Researcher: The target is a sulfurtransferase TusA family protein from Halobacteroidaceae, with the sequence MKEIRLDLVGEICPIPLLKVRERLSKLKKGQRLIILTDQTVAIRNIMDLLEEKGYDFEVEEPKLGIWQIDAVKG

The starting minibinder is SMKRALRYAKVYFAEIREEVEAEDLSEEERKEKIKELTSKYFAGEPDYKALSSKSKKAINKYLADFFIEKGFAELTDEKIKEILEMMRKARNQ

Predicted structure:
Amino acid sequence: MKEIRLDLVGEICPIPLLKVRERLSKLKKGQRLIILTDQTVAIRNIMDLLEEKGYDFEVEEPKLGIWQIDAVKG
Amino acid sequence: SMKRALRYAKVYFAEIREEVEAEDLSEEERKEKIKELTSKYFAGEPDYKALSSKSKKAINKYLADFFIEKGFAELTDEKIKEILEMMRKARNQ
């Protein structure tokens, strides 16, 4: 309901970070953004962005090579 | 905080895994690569940065030995927390 999914699997740098930055600018308070990517370097960059912007988030690797970030706008 | 340190460490170890597995390395080459990459990825982390050169070498060796003997699959969140606590204790000595 308040969950938005952004599937970036198969997308290569710098596209994942650009798409996350764009989607965060549209995220409303209380909404969850679920980000999927198969680019481990992208996860580090996305975590840096989320920390810079003050988001609360969790990071997991549900399958080998597939990363998931669950972020919430506070 | 430990929560932040854990998040980044999980990703750093995954990057190390991917770089080590991308090449056909001997066991000895794999150990040296893991030591090099640990220093590279943890360089900016406060608890690692604050370590003496001797302590950094000890931590790097511990990690390389662990990955060769147990594999990256045995690197659980609990194990990562243990490693991070080891760094904190070493910097305070």
């Amino acid at each position: 309901m308040k969950e938005i999914r952004l599937d970036l699997v198969g997308e290569i740098c710098p596209i994942p970070l650009l798409k996350v930055r764009e989607r965060l600018s549209k995220l409303k308070k209380g909404q969850r953004l679920i980000i999927l990517t198969d680019q481990t370097v992208a996860i580090r960059n996305i975590m840096d962005l989320l920390e810079e912007k003050g988001y609360d988030f969790e990071v997991e690797e549900p399958k080998l090579g597939i990363w998931q970030i669950d972020a919430v706008k506070g | 905080s430990m929560k932040r340190a854990l998040r980044y460490a999980k990703v750093y170890f995954a990057e190390i895994r991917e770089e080590v597995e991308a090449e056909d390395l001997s066991e000895e080459e794999r150990k040296e690569k893991i030591k090099e990459l640990t220093s590279k990825y943890f360089a900016g982390e406060p608890d690692y940065k604050a370590l003496s050169s001797k302590s950094k070498k000890a931590i790097n060796k511990y990690l390389a030995d662990f990955f060769i003997e147990k594999g990256f699959a045995e690197l659980t969140d609990e194990k990562i927390k243990e490693i991070l606590e080891m760094m904190r204790k070493a910097r305070n000595q």

Modeller: All structures and binding outcomes here are computed, not measured.

Researcher: What do you predict for the binder replacements Tyr8 to Arg, Ser55 to Gln and Ala73 to Gly?

Modeller: Probably weaker engagement. Tyr8, in the binder's first helix, rests against the target's Met47 and Glu51 and hydrogen-bonds to Asp48. The other two positions make no steady contact, so losing the tyrosine is the likeliest cause, though the variant cannot be placed reliably.

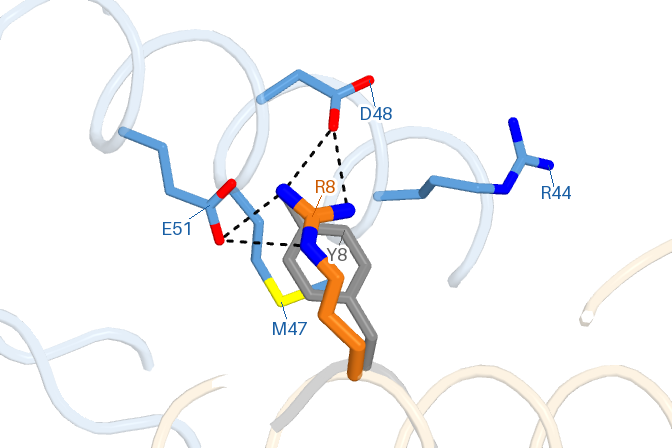
Tyr8 to Arg near the target's Met47, Asp48 and Glu51, with the old side chain gray, the new one orange and target residues blue. Here and below, any dashes link polar atoms that lie close in one sampled model; the description keeps to bonds found in a majority of the models.

Researcher: Is Lys3 to Ala likely to strengthen binding?

Modeller: No, it is probably neutral. Alanine gives up salt bridges to the target's Asp56 and Glu58, which suggests they add little, as is common for exposed charge pairs. Lys3 stays.

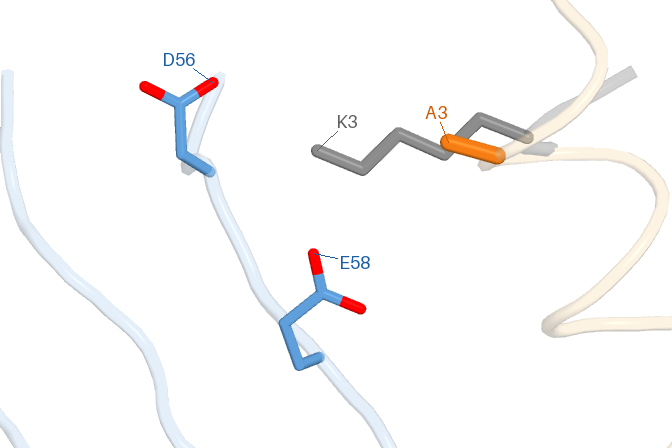
Lys3 to Ala beside the target's Asp56 and Glu58.

Researcher: Does Arg7 to Met with Val11 to Pro outperform the best design so far?

Modeller: No, it is predicted to underperform. Arg7 pairs with the target's Asp56, hydrogen-bonds to the Phe57 backbone and lies along Phe57 and Val59. Val11 nestles among the target's Ile43, Arg44, Met47 and Trp67. The new pose is uncertain, but methionine lacks the charge and proline tends to break helices, so either could be responsible.

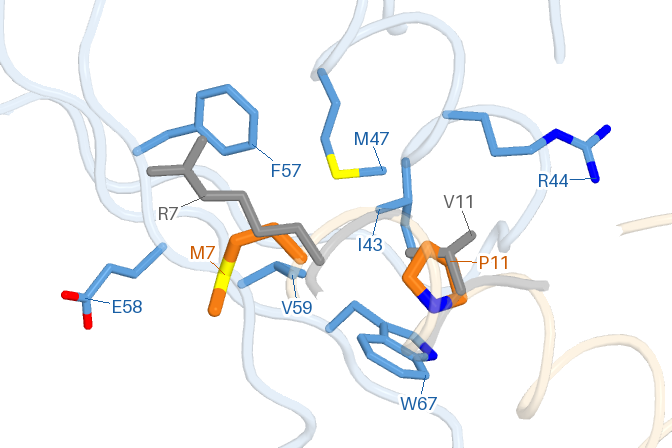
Arg7 to Met and Val11 to Pro near the target's Ile43, Met47, Phe57 and Trp67.

Researcher: Predict the consequence of Lys10 to Val, Ala14 to Asn and Glu15 to Trp.

Modeller: Probably much weaker engagement. Originally, Lys10 hydrogen-bonds to the target's Val59 backbone, Ala14 sits against Trp67, and Glu15 touches Thr40 and pairs with Arg44. Valine cannot make that side-chain hydrogen bond, and the other replacements may crowd the surface, but no dependable pose emerges to check this.

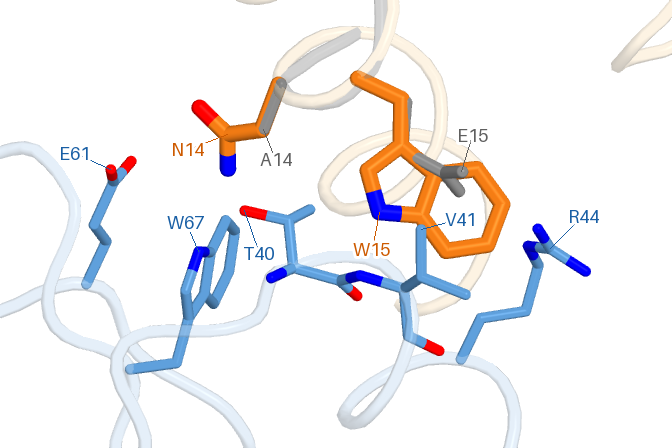
Glu15 to Trp and Ala14 to Asn, laid onto the earlier pose near the target's Thr40, Arg44 and Trp67.

Researcher: Are Arg7 to His, Lys10 to Arg and Arg17 to Lys likely to strengthen binding?

Modeller: No, they probably weaken it greatly. Besides the contacts at 7 and 10, this puts at risk Arg17's salt bridge to the target's Glu61 and its packing on Leu64. The variant's placement is unresolved, but similar side chains may still differ too much in reach and shape.

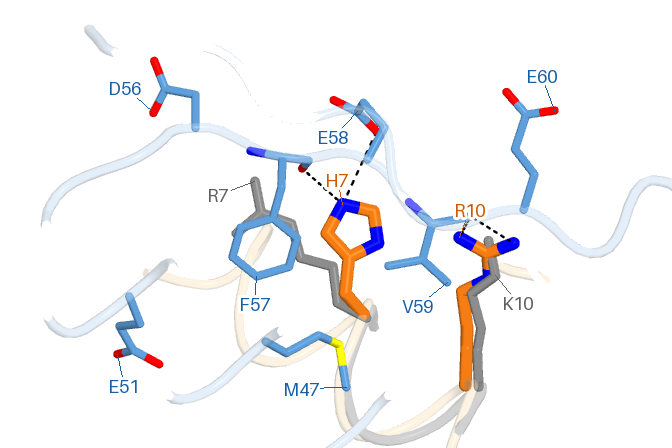
Arg7 to His and Lys10 to Arg near the target's Asp56, Phe57, Val59 and Glu60.

Researcher: Would Glu15 to Met with Met87 to Phe outperform the best design so far?

Modeller: Yes, it is predicted to, and both are kept. Met15 gives up the salt bridge but packs against the target's Thr40 and Arg44, while the binder's Val11 loses touch with Ile43. A flexible nonpolar chain may suit this patch. Position 87 makes no steady contact before or after, though its contribution cannot be separated.

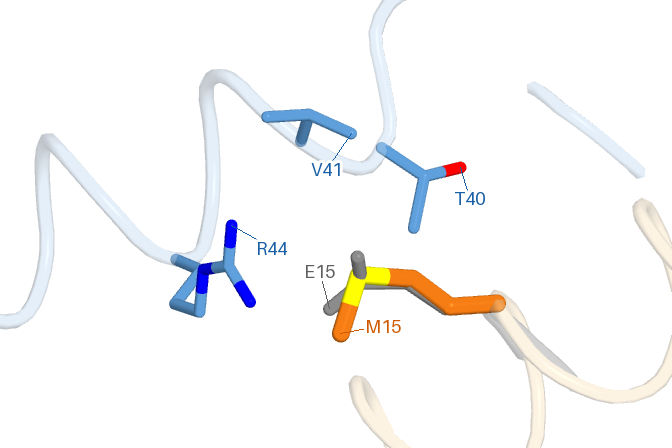
Glu15 to Met beside the target's Thr40, Val41 and Arg44.

Researcher: What do you expect from Arg7 to Tyr, Val11 to Met and Met15 to Ala?

Modeller: Probably far weaker engagement. Three contact positions along one helix face change together, and no trustworthy pose results. Tyrosine cannot form the salt bridge to the target's Asp56, and alanine offers Thr40 and Arg44 little surface, but the cause is unclear.

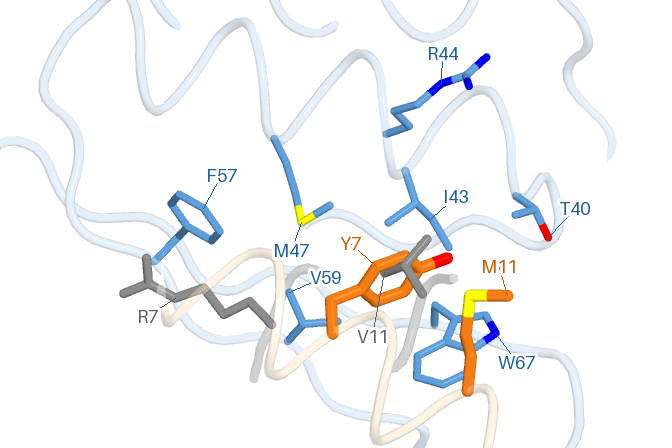
Arg7 to Tyr and Val11 to Met near the target's Arg44, Met47, Phe57 and Trp67.

Researcher: Is binding likely to improve with Tyr8 to Arg, Met15 to Trp and Arg17 to Asn?

Modeller: No, it probably weakens. Arg8 forms salt bridges with the target's Asp48 and Glu51, but brings its positive charge close to Arg44. Trp15 reaches further, to the target's Ile43 and Trp67, while Asn17 lets go of Glu61 and Leu64. The binder's Glu18 also ends up near the target's Glu61. Repulsion and lost contacts may outweigh the gains.

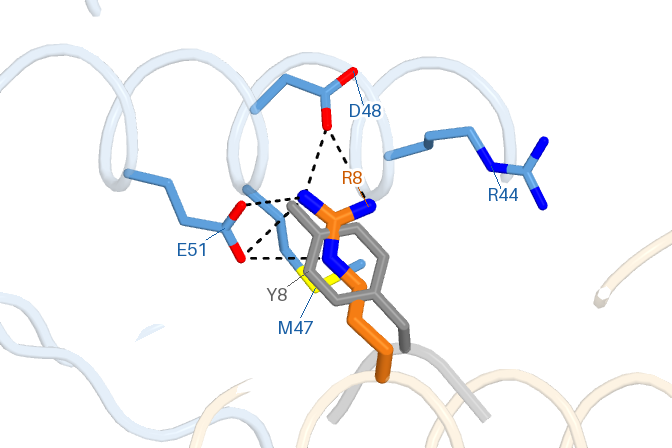
Tyr8 to Arg among the target's Arg44, Met47, Asp48 and Glu51.

Researcher: Does Lys10 to Arg with Tyr12 to Gly beat the best design so far?

Modeller: No, it is predicted to fall behind. Arg10 keeps the hydrogen bond to the target's Val59 backbone but lacks the salt bridge Lys10 now makes with Glu60. Position 12 only grazes the target's Arg44 either way, yet glycine may loosen the helix, and the binder's Val11 slips off Arg44.

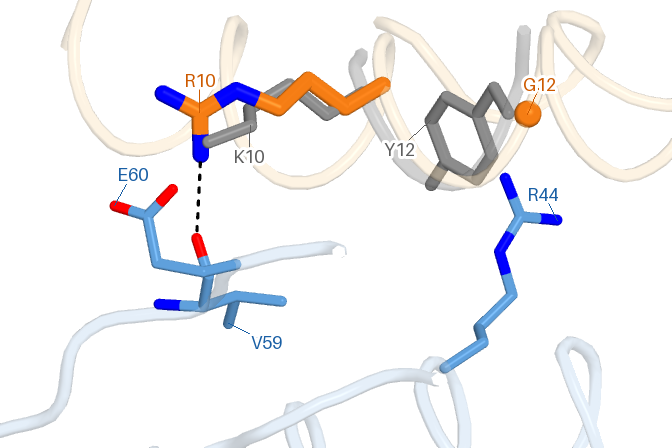
Lys10 to Arg and Tyr12 to Gly near the target's Arg44, Val59 and Glu60.

Researcher: Predict the effect of Arg7 to Lys with Glu18 to Lys.

Modeller: Probably weaker engagement. Lys7 keeps the hydrogen bond to the target's Phe57 backbone, but trades the Asp56 salt bridge and Val59 packing for contact with Glu58. Lys18 loses the hydrogen bond to the target's Thr40. Positive charge alone seems insufficient at 7, though either replacement could matter.

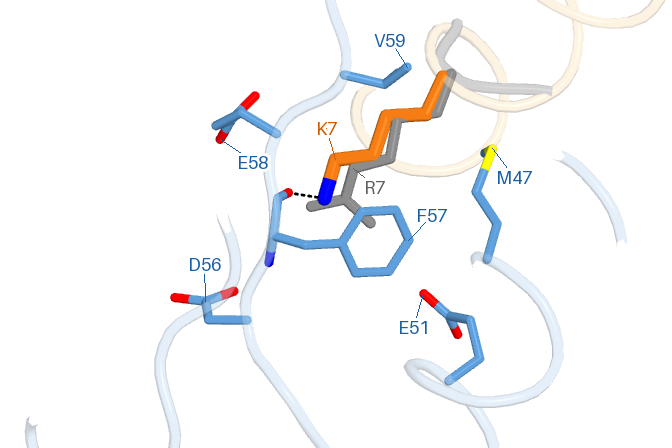
Arg7 to Lys beside the target's Asp56, Phe57, Glu58 and Val59.

Researcher: Is Arg7 to Trp alone likely to strengthen binding?

Modeller: No, it probably weakens it. The ring covers the target's Phe57, Glu58 and Val59 and keeps the backbone hydrogen bond, but the Asp56 salt bridge goes. The binder's Lys10 and Arg17 also lose their holds on the target's Val59 and Leu64, respectively. In this setting, the added packing apparently fails to compensate.

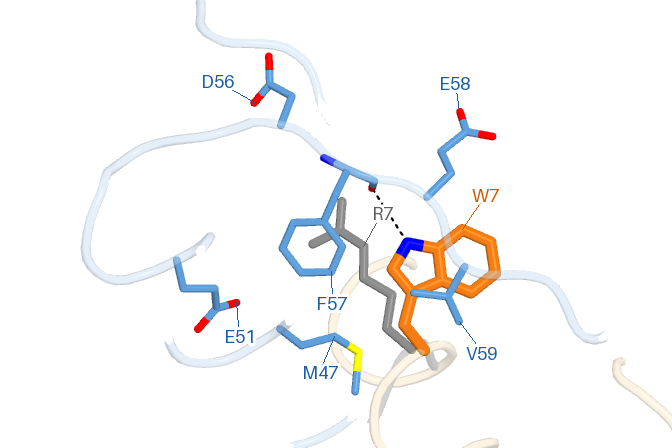
Arg7 to Trp beside the target's Asp56, Phe57, Glu58 and Val59.

Researcher: Is it correct to say that Val11 to Trp outperforms the best design so far?

Modeller: Correct, as predicted, and it is carried forward. Valine touches the target's Arg44, Met47 and Trp67. Tryptophan gives up Trp67 but spreads across Thr40, Ile43, Arg44 and Met47, and hydrogen-bonds to the Thr40 backbone. The binder's Tyr8 also gains contact with Arg44, while Met15 loses it. A broad ring with a hydrogen-bond donor seems to fit this target helix well.

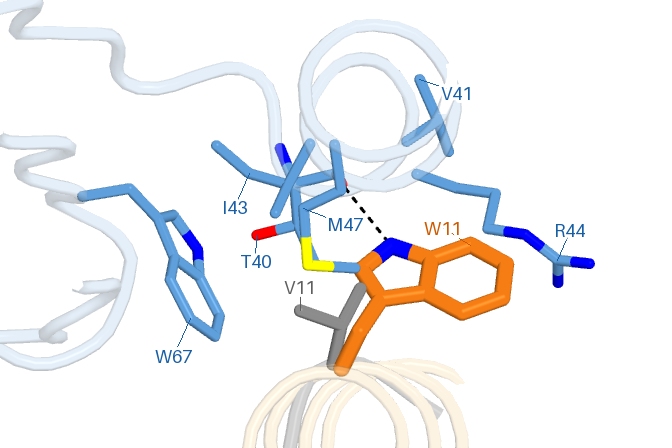
Val11 to Trp among the target's Thr40, Ile43, Arg44, Met47 and Trp67.

Researcher: What do you predict for Arg4 to His, Arg7 to Trp and Glu29 to Asp?

Modeller: Probably little change in engagement, so none is kept. His4 exchanges a salt bridge with the target's Glu51 for a hydrogen bond. Trp7 gives up salt bridges to the target's Glu51 and Asp56 and adds packing on Glu58. Position 29 has no steady contact. Gains and losses seem to balance.

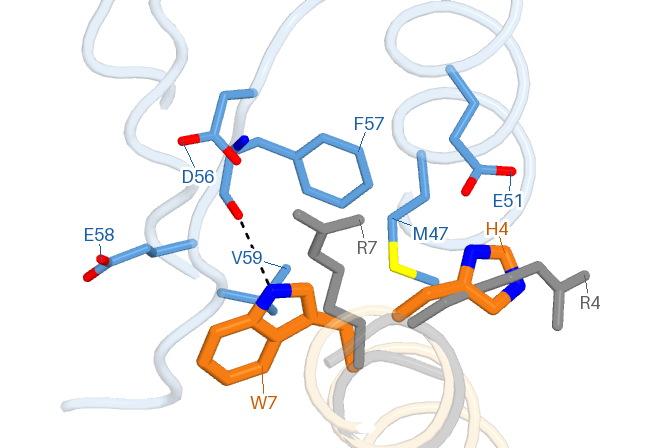
Arg7 to Trp and Arg4 to His near the target's Glu51, Asp56, Phe57 and Val59.

Researcher: Are Arg4 to His and Arg7 to Trp likely to strengthen binding alongside Glu18 to Asp?

Modeller: Yes, likely, and all three are kept. His4 now leaves the target's Glu51 to rest on Phe57, and Trp7 again covers Phe57 through Val59. The shorter Asp18 loses its hydrogen bond to the target's Thr40, while the binder's Tyr8 gains hydrogen bonds to Glu51 and the Asp48 backbone. Only positions 18 and 29 differ from the previous variant, so Asp18 may let the helix settle better, though its own contacts do not explain the gain.

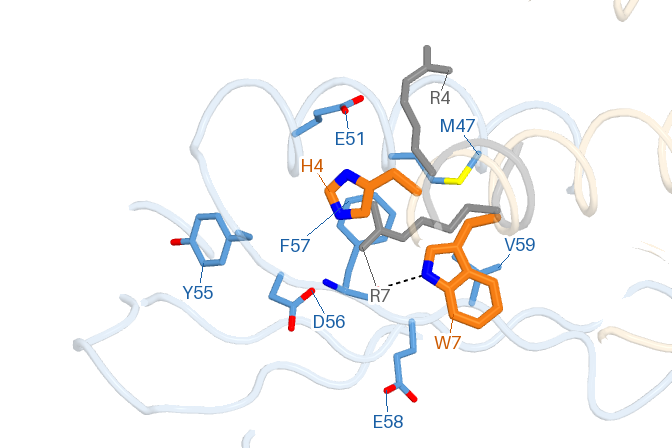
Arg7 to Trp and Arg4 to His near the target's Glu51, Phe57, Glu58 and Val59.

Researcher: Do Lys3 to Gln, Ala14 to Val and Arg17 to Ser outperform the best design so far?

Modeller: No, they are predicted to do far worse, with no convincing pose. Since Lys3 seemed dispensable earlier, suspicion falls on the other two. Branched valine may crowd the target's Trp67, and serine is too short to match arginine's contacts with Glu61 and Leu64.

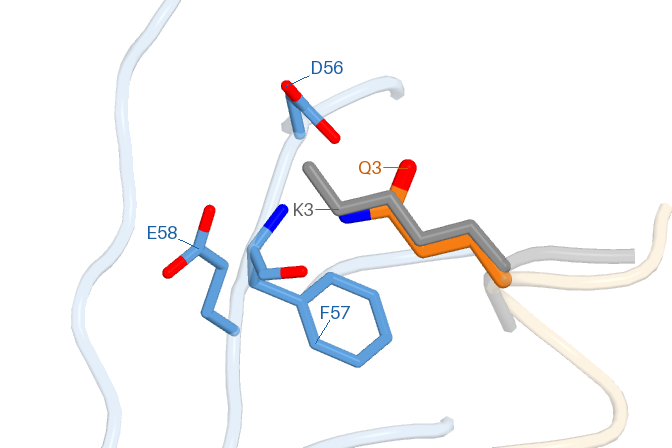
Lys3 to Gln, laid onto the earlier pose beside the target's Asp56, Phe57 and Glu58.

Researcher: Predict the consequence of the binder's Ala58 to Lys, Ala64 to Gly and Glu74 to Asp.

Modeller: Probably stronger engagement, and all are carried forward. These positions, in the fourth helix and a loop, make no steady target contact before or after. The binder's Lys10 regains its hydrogen bond to the target's Val59 backbone, but direct contacts do not explain the result.

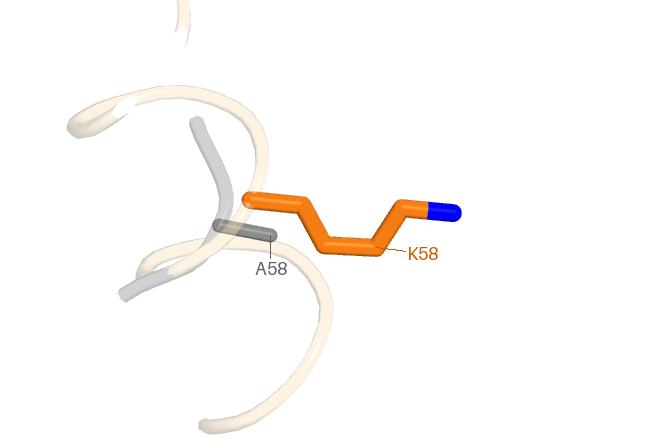
The binder's Ala58 to Lys, with no target residue close enough to draw.

Researcher: Are Lys3 to Gln, Trp7 to Arg and Met15 to Gln likely to strengthen binding?

Modeller: No, they probably weaken it. Arg7 restores salt bridges to the target's Glu51 and Asp56, but Gln3 loses those to Asp56 and Glu58. Gln15 swaps methionine's packing, now on the target's Val41, for a hydrogen bond to Thr40. The binder's His4 also leaves Phe57. Lost nonpolar contact may explain the decline, though no replacement is isolated.

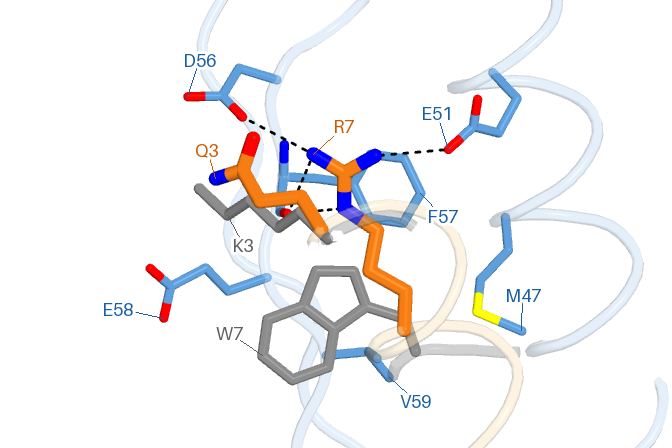
Trp7 to Arg and Lys3 to Gln near the target's Glu51, Asp56, Phe57 and Glu58.

Researcher: Which design is best overall?

Modeller: The one that adds Lys58, Gly64 and Asp74 to His4, Trp7, Trp11, Met15, Asp18 and Phe87. It has a confidently modelled interface and is predicted to bind far better than the start. Its sequence is SMKHALWYAKWYFAMIRDEVEAEDLSEEERKEKIKELTSKYFAGEPDYKALSSKSKKKINKYLGDFFIEKGFADLTDEKIKEILEMFRKARNQ

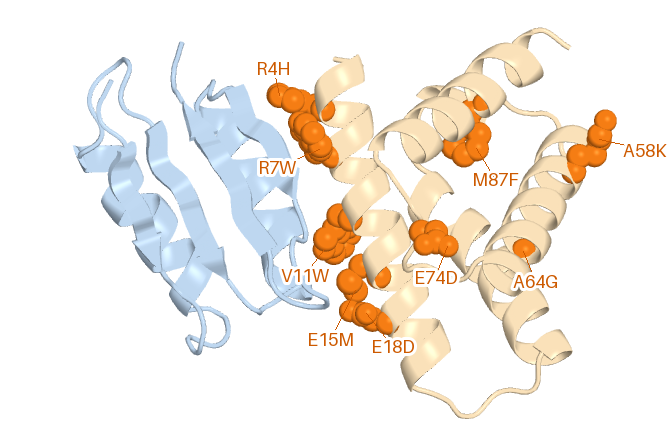
The final complex, with the target pale blue, the binder pale orange and side chains that differ from the start as orange spheres.

Researcher: What does this target want from a binder?

Modeller: The predictions favor one helix bridging the target's helix around Arg44 and its strand around Phe57. The clearest preference is tryptophan at binder position 11, packing on the target's Ile43, Arg44 and Met47 and hydrogen-bonding to the Thr40 backbone. Tyr8 supplies both packing and hydrogen bonds to the target's Asp48 and Glu51. Position 7 favors a large side chain that hydrogen-bonds to the Phe57 backbone: arginine at first, and tryptophan once His4, Trp11 and Asp18 accompany it.

With less certainty, they favor Lys10 by the target's Val59, a small Ala14 against Trp67, nonpolar Met15 by Val41, and Arg17 reaching Glu61 and Leu64. Lys3's salt bridges look optional. Judging from combined replacements, they disfavor proline or glycine within the binding helix, arginine at 8 beside the target's Arg44, extra bulk at 14 and shorter side chains at 17.